A minibinder against a SnoaL-like domain-containing protein

Target sequence: MTDTQVSAQQSVAERAIAEHIRLVSSGQIDEWIDLFAPDAVLEFPFAPTGVPGAVQGRDALIAHMNNFPKTFDVKFVDLVFHQSTEPTKAIAEFRSTGRAVTTGKPYEQTCISVVYTDAAGRITRYVDYWNPLVAIEALTPGTDGAGADQVAFGS

Starting binder: MKLTLEFKTVEDAEQFLRALARMFPGDPDDIELVDPEDPDDLPEPVNEFAVQLADGEELVLRVDEDGKPYIYRRKRRR

The predicted pose of the binder on its target:
Amino acid sequence: MTDTQVSAQQSVAERAIAEHIRLVSSGQIDEWIDLFAPDAVLEFPFAPTGVPGAVQGRDALIAHMNNFPKTFDVKFVDLVFHQSTEPTKAIAEFRSTGRAVTTGKPYEQTCISVVYTDAAGRITRYVDYWNPLVAIEALTPGTDGAGADQVAFGS
Amino acid sequence: MKLTLEFKTVEDAEQFLRALARMFPGDPDDIELVDPEDPDDLPEPVNEFAVQLADGEELVLRVDEDGKPYIYRRKRRR
Repeated sequence: MTDTQVSAQQSVAERAIAEHIRLVSSGQIDEWIDLFAPDAVLEFPFAPTGVPGAVQGRDALIAHMNNFPKTFDVKFVDLVFHQSTEPTKAIAEFRSTGRAVTTGKPYEQTCISVVYTDAAGRITRYVDYWNPLVAIEALTPGTDGAGADQVAFGS
Repeated sequence: MKLTLEFKTVEDAEQFLRALARMFPGDPDDIELVDPEDPDDLPEPVNEFAVQLADGEELVLRVDEDGKPYIYRRKRRR
């Protein structure tokens, strides 16, 4: 049990994640950008070297979201919130179903999001954890999988 | 985390890199295929992602400050 808002009454940060998921799934970029504060940052902690680790500010966020559906055609499902002590911080797990547009291969991602809002509920920081191996496999043309033996890790 | 990917054909590598470019902020539909004599003649990169080709060369996606993507081939650096 926590002192945060209970499931019957979503916090401002929980509503922001739920709206993010809904708007991305429906492709509504104009409404999606309004979820974010003007200098908001979207972070990708698991992005591999060479892929951007963050997107910051309104113009960059719009460009990012314009490009996302050109790459992945997905719906997000199975949203589960984890309890937080602050109404302006939310932690959620969810999954995607769908495919990579360019290859037609499945894109079934498992995600964790940690989201921070201001008091009005606008996202100031969205930390987007996704599995880069799933993304790479989905974008790799050809057979069903690159597999771990086609990927090498380094420092 | 650094990943190394190898592709049998340049066509598959290019398709992968064109898709990857859409994960960057910018205009990925404006990818310029270039054959620079010196890659340093390209605009200053913000991001660079290289994949290996079977012949020992690399195919490189390079994205500059303005979000302009370039794809070019180079000798492997390792």

All structures and effects on binding described here were computed, and none has been tested experimentally.

Round 1 tried A19S+N47D. The binder's helical Ala19 lay against the target's Thr102, and its second-strand Asn47 against the target's Pro52. The variant was predicted to bind less well and was dropped. Ser19 hydrogen-bonded to Thr102 and reached target Leu139, while Asp47 left Pro52. The new bond may not have repaid the cost of burying a hydroxyl and losing that packing.

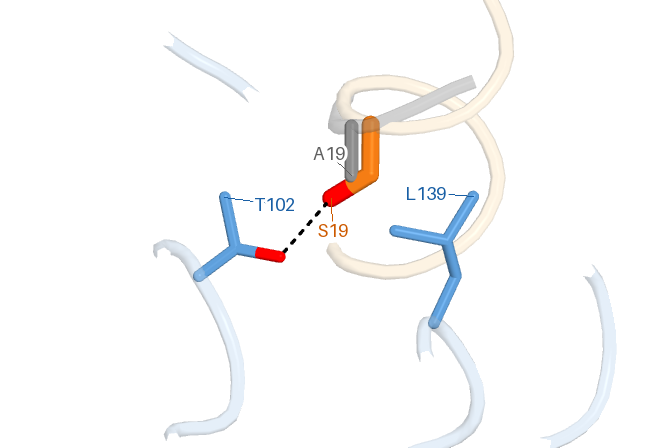
A19S near the target's Thr102 and Leu139, with the old side chain gray, the new one orange and target residues blue. The close-ups each come from a single predicted structure, whose polar contacts are dashed; the description keeps to bonds found in a majority of the models.

Round 2 made K2L+L3F in the binder's first strand. Lys2 paired with the backbone of target Gly154, and Leu3 sat among target Pro48, Leu133, Ile136 and Phe153. The modeled hold stayed about the same, and neither mutation was kept. Leu2 preserved the pairing, and Phe3 traded Pro48 for Val151, apparently one hydrophobic contact for another.

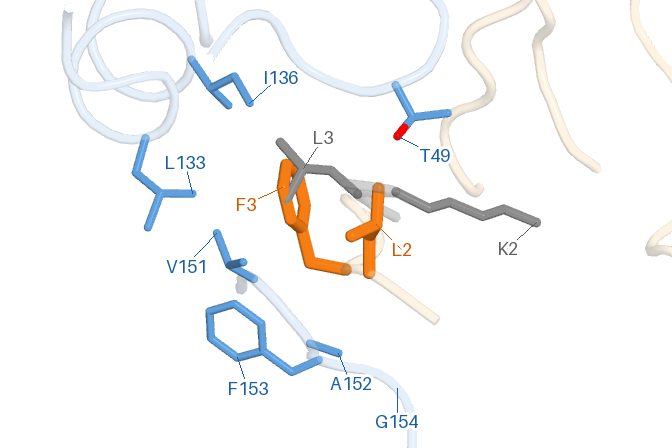
K2L+L3F among the target's Leu133, Ile136, Val151, Phe153 and Gly154.

Round 3 tested T4A+N47K. Binder Thr4 formed a backbone hydrogen bond with target Ala152, and Asn47 rested on Pro52. The pair was predicted to lower affinity and was discarded. Ala4 lost the bond, and Lys47 shifted to target Gly50 and Val51. Alanine favors strands less than threonine does, which may have loosened the pairing.

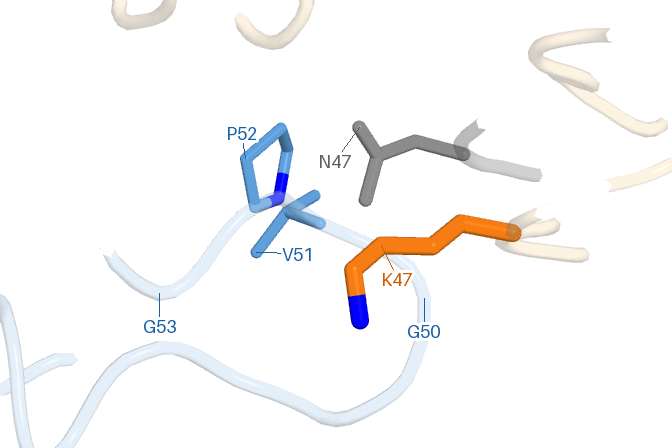
N47K beside the target's Gly50, Val51 and Pro52.

Round 4 combined D12V+F16Y+M23Q+E48W. On the binder's helix, Asp12 touched target Pro141, Phe16 touched Ile136 and Leu139, and Met23 touched Trp130. Binder Glu48 only grazed Gly50. The result was a large predicted loss, and the set was dropped. No reliable complex emerged, so contacts could not explain it, though adding polar groups at the hydrophobic positions 16 and 23 was a plausible cause.

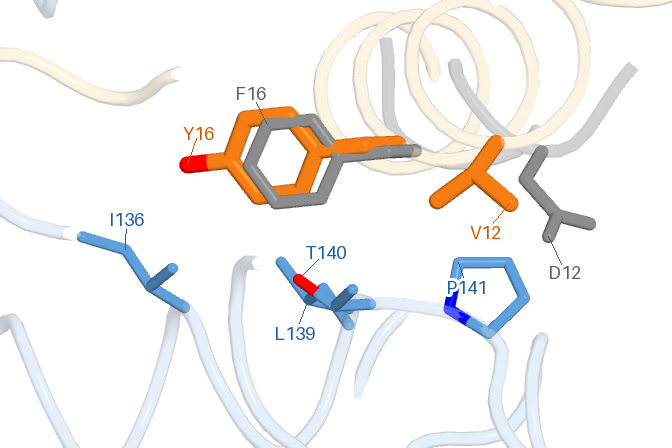
D12V+F16Y with the target's Ile136, Leu139 and Pro141.

Round 5 tried K2E+R22K. Binder Lys2 paired with target Gly154, and the helical Arg22 leaned on target Lys70. This made little difference to predicted complex formation and was not kept. Glu2 retained the backbone bond, which does not depend on side-chain charge, and Lys22 touched Lys70 and Thr71.

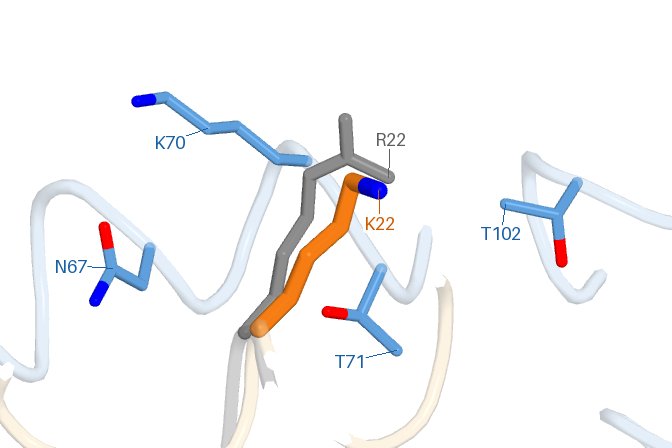
R22K next to the target's Lys70 and Thr71.

Round 6 made Q15E+F16L. Binder Gln15 hydrogen-bonded to the backbone of target Thr102 and touched Pro141, while Phe16 covered Ile136 and Leu139. The model indicated a looser binder, so the starting design stayed. Glu15 lost the hydrogen bond, probably because a carboxylate cannot donate one. Leu16 kept both partners but offered them less surface.

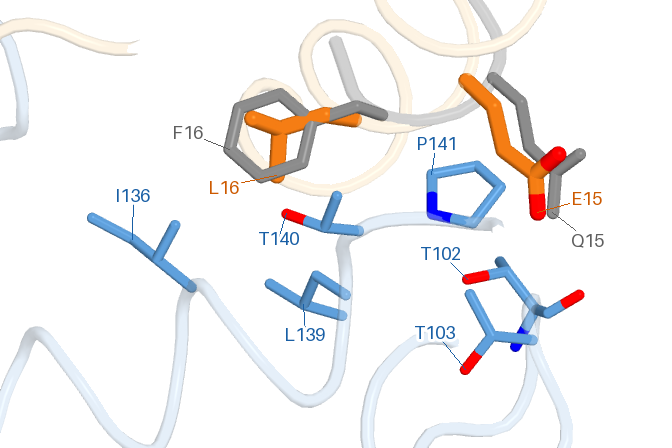
Q15E+F16L near the target's Thr102, Ile136, Leu139 and Pro141.

Round 7 tested R22L+M23R, where binder Arg22 met target Lys70 and Met23 met Trp130. The variant was expected to bind about as well as the best design so far and was not adopted. Leu22 spread over target Asn67, Lys70 and Thr71, while Arg23 left Trp130. The two effects may have canceled.

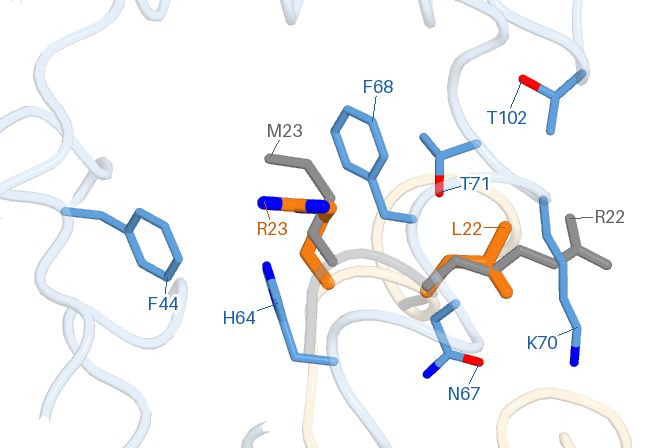
R22L+M23R with the target's Asn67, Phe68, Lys70 and Thr71.

Round 8 combined M1Y+K2S+E6Q+A19L. Binder Met1 bonded to target Thr49 and touched Phe153, Lys2 paired with Gly154, Glu6 skimmed Gln150, and Ala19 faced Thr102. The predicted hold became much looser, and all were discarded. Tyr1 and Gln6 gained contacts and Ser2 kept its pairing, but binder Gln15 lost Thr102 and binder Leu20 lost Val51. The bulkier Leu19 may have propped the helix away from the target.

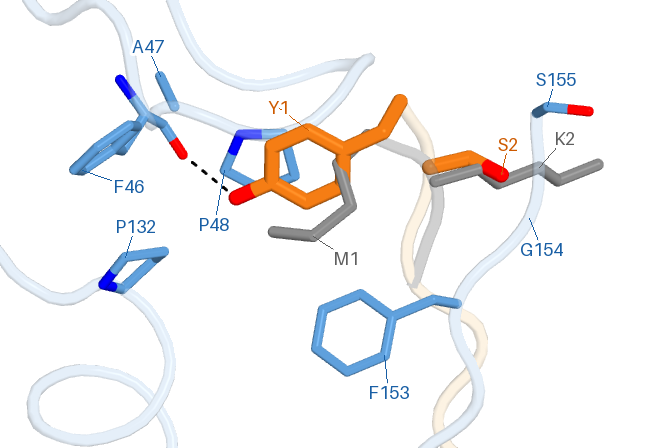
M1Y+K2S beside the target's Phe46, Pro48, Phe153 and Gly154.

Round 9 tried E6K+F16Y+R22Y+P28T. Binder Glu6 brushed target Gln150, Phe16 lay on Ile136 and Leu139, Arg22 on Lys70, and the loop residue Pro28 on Asn67. The set was computed to reduce affinity and was dropped. Lys6 and Thr28 added hydrogen bonds, and Tyr22 reached Thr71. However, Tyr16 and binder Leu5 both lost Ile136, suggesting that hydrophobic packing mattered more than the added bonds.

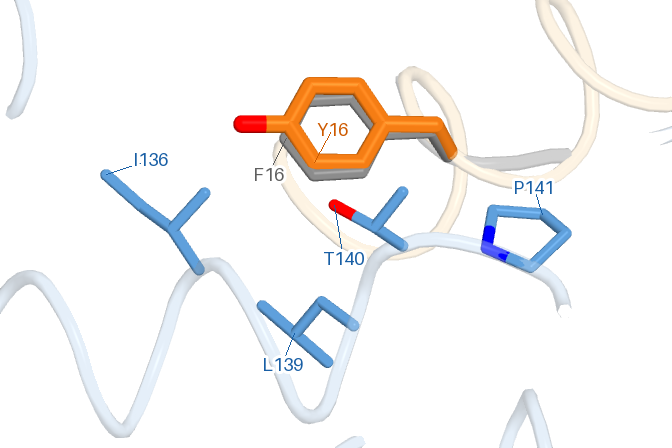
F16Y among the target's Ile136, Leu139 and Pro141.

Round 10 made F24S+P25Y just past the binder's helix. Phe24 covered target Gly50, Val51 and Pro52, while Pro25 barely reached Pro52 and Ala63. Predicted binding fell sharply, and neither was kept. Ser24 and Tyr25 both hydrogen-bonded to that target loop, but binder Met1 lost its bonds to Thr49. Moving the aromatic ring along by a residue may have disturbed the fit around the loop.

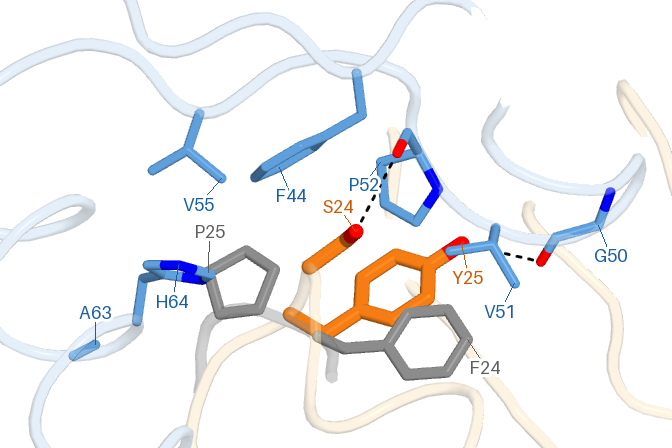
F24S+P25Y against the target's Gly50, Val51 and Pro52.

Round 11 tested T4S+F16W. Binder Thr4 paired with target Ala152, and Phe16 sat on Ile136 and Leu139. The variant was predicted to be far worse at forming the complex and was set aside. It yielded no dependable pose, so an oversized tryptophan or a weakened strand remained guesses.

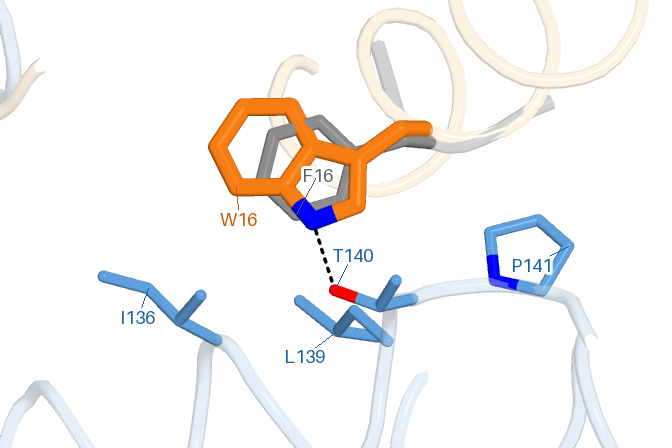
F16W near the target's Ile136 and Leu139.

Round 12 tried L5I+P25A. Binder Leu5 packed against target Ile136 and Val151, and Pro25 lightly touched Pro52 and Ala63. The model gave a much looser binder, and both were dropped. Ile5 kept the same partners and Ala25 had no steady ones, while binder Met1 lost Thr49 and Leu3 lost Pro48. Those losses also occurred in round 10, hinting that Pro25 helped set the binder's shape.

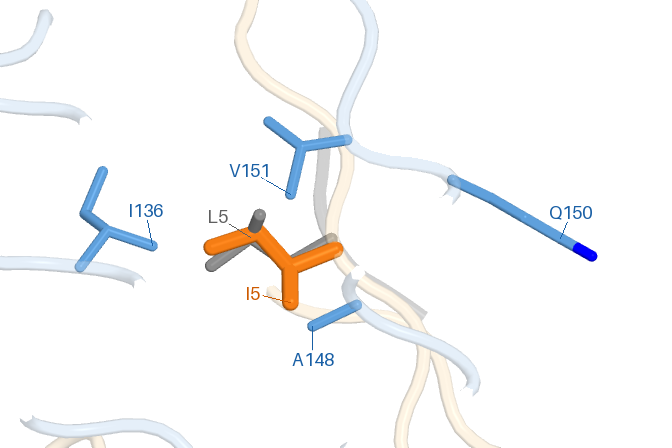
L5I beside the target's Ile136 and Val151.

Round 13 made L3I+A19G. Binder Leu3 contacted target Pro48, Leu133, Ile136 and Phe153, and Ala19 contacted Thr102. The variant was expected to bind better and became the best design so far. Ile3, a good strand former, kept all but Leu133. Gly19 hardly touched the target, but binder Phe16 gained Thr140 and Arg22 gained Thr71. Removing the methyl group may have let the helix settle closer, consistent with the setbacks for serine and leucine there, although neither mutation was tested alone.

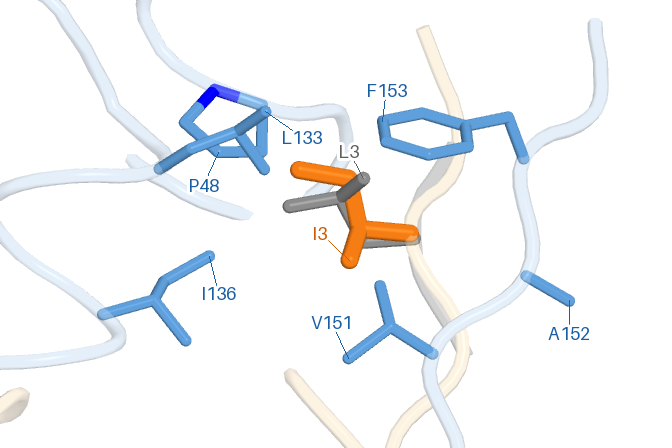
L3I among the target's Pro48, Ile136 and Phe153.

Round 14 tested R22G+F49L on that design. Binder Arg22 now rested on target Thr71, and the second-strand Phe49 on Val51. The modeled hold tightened, and both were carried forward. Gly22 formed backbone hydrogen bonds with target Phe68 and Thr71, Gly19 also bonded to Thr71, and binder Leu20 reached Leu139. Leu49 made only glancing contact, so closer approach of the helix was the likelier reason.

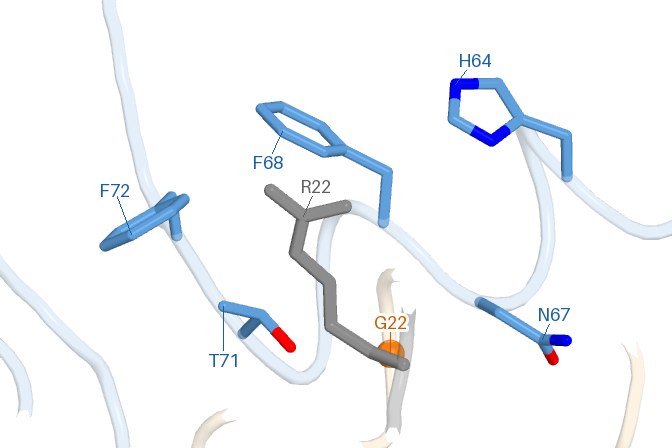
R22G next to the target's Phe68 and Thr71.

Round 15 combined F16Q+G22A+P28A+L49M. Binder Phe16 lay on target Ile136 and Leu139, Gly22 bonded to Phe68 and Thr71, Pro28 touched Asn67 and Lys70, and Leu49 skimmed Thr49 through Val51. Predicted affinity dropped steeply, and the set was discarded. No reliable pose was found, but a polar Gln16 on a hydrophobic patch and renewed bulk at position 22 were both suspects.

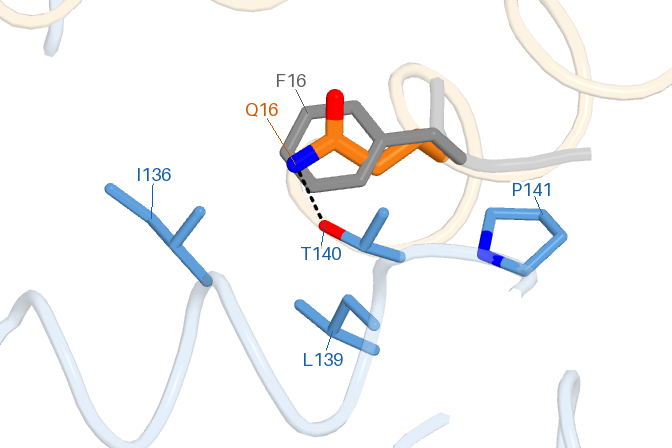
F16Q with the target's Ile136 and Leu139.

Round 16 tried Q15L+E32P+N47H+L49F. Binder Gln15 bonded to target Thr102 and touched Pro141, and the loop residue Glu32 had no steady contact. Asn47 and Leu49 only grazed the target loop around Gly50. The set was a predicted gain and was kept. Leu15 gave up the hydrogen bond but stayed on Pro141, His47 packed against Pro52, and the restored Phe49 covered Gly50 and Val51. Pro32 stayed off the interface, and Gly22 lost its bond to Phe68. Better coverage of the target loop may have helped, though no mutation was isolated.

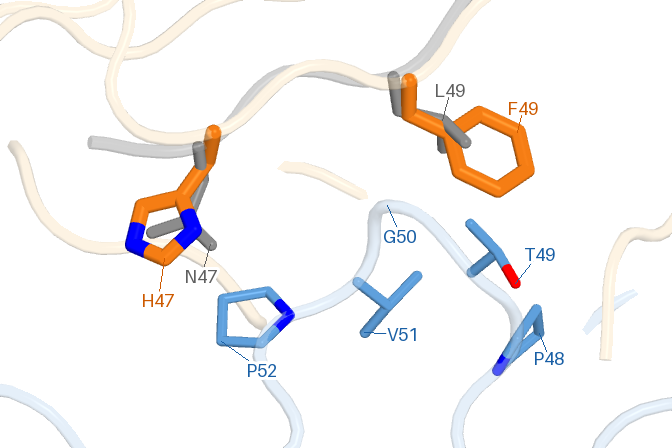
N47H+L49F against the target's Gly50, Val51 and Pro52.

The best design overall carried L3I+Q15L+A19G+R22G+E32P+N47H. It was predicted to bind far better than the starting design, with a confidently modeled interface.

Final binder: MKITLEFKTVEDAELFLRGLAGMFPGDPDDIPLVDPEDPDDLPEPVHEFAVQLADGEELVLRVDEDGKPYIYRRKRRR

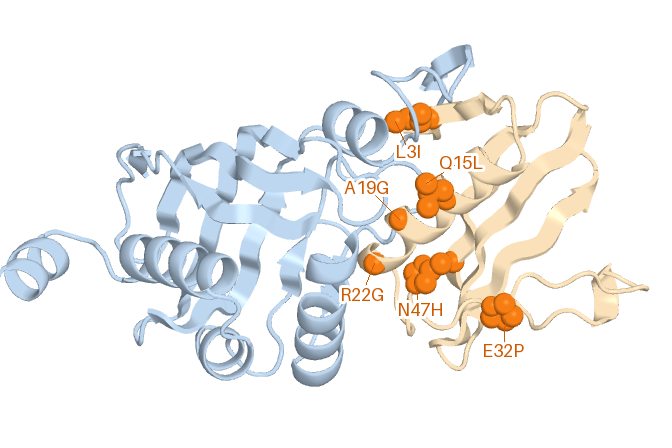
The final complex, with the target pale blue, the binder pale orange and side chains that differ from the start as orange spheres.

The predictions favored a binder whose first strand paired with the target's Asp149 to Gly154 stretch, with hydrophobic Ile3 and Leu5 against target Ile136. On the binder's helix they favored Phe16 over target Ile136 and Leu139, nonpolar residues at 15, 20 and 23, and glycines at 19 and 22, where the backbone approached target Thr71. The target's Gly50 to Pro52 loop suited the rings of binder Phe24, His47 and Phe49, and its Lys70 formed salt bridges with binder Asp27 and Asp29.

Binder position 2 tolerated varied side chains. The changes to avoid, each seen only alongside other mutations, were replacing Thr4, Phe16 or Pro25, enlarging position 19 and placing a charge at 47. Extra hydrogen bonds alone did not reliably improve predicted binding.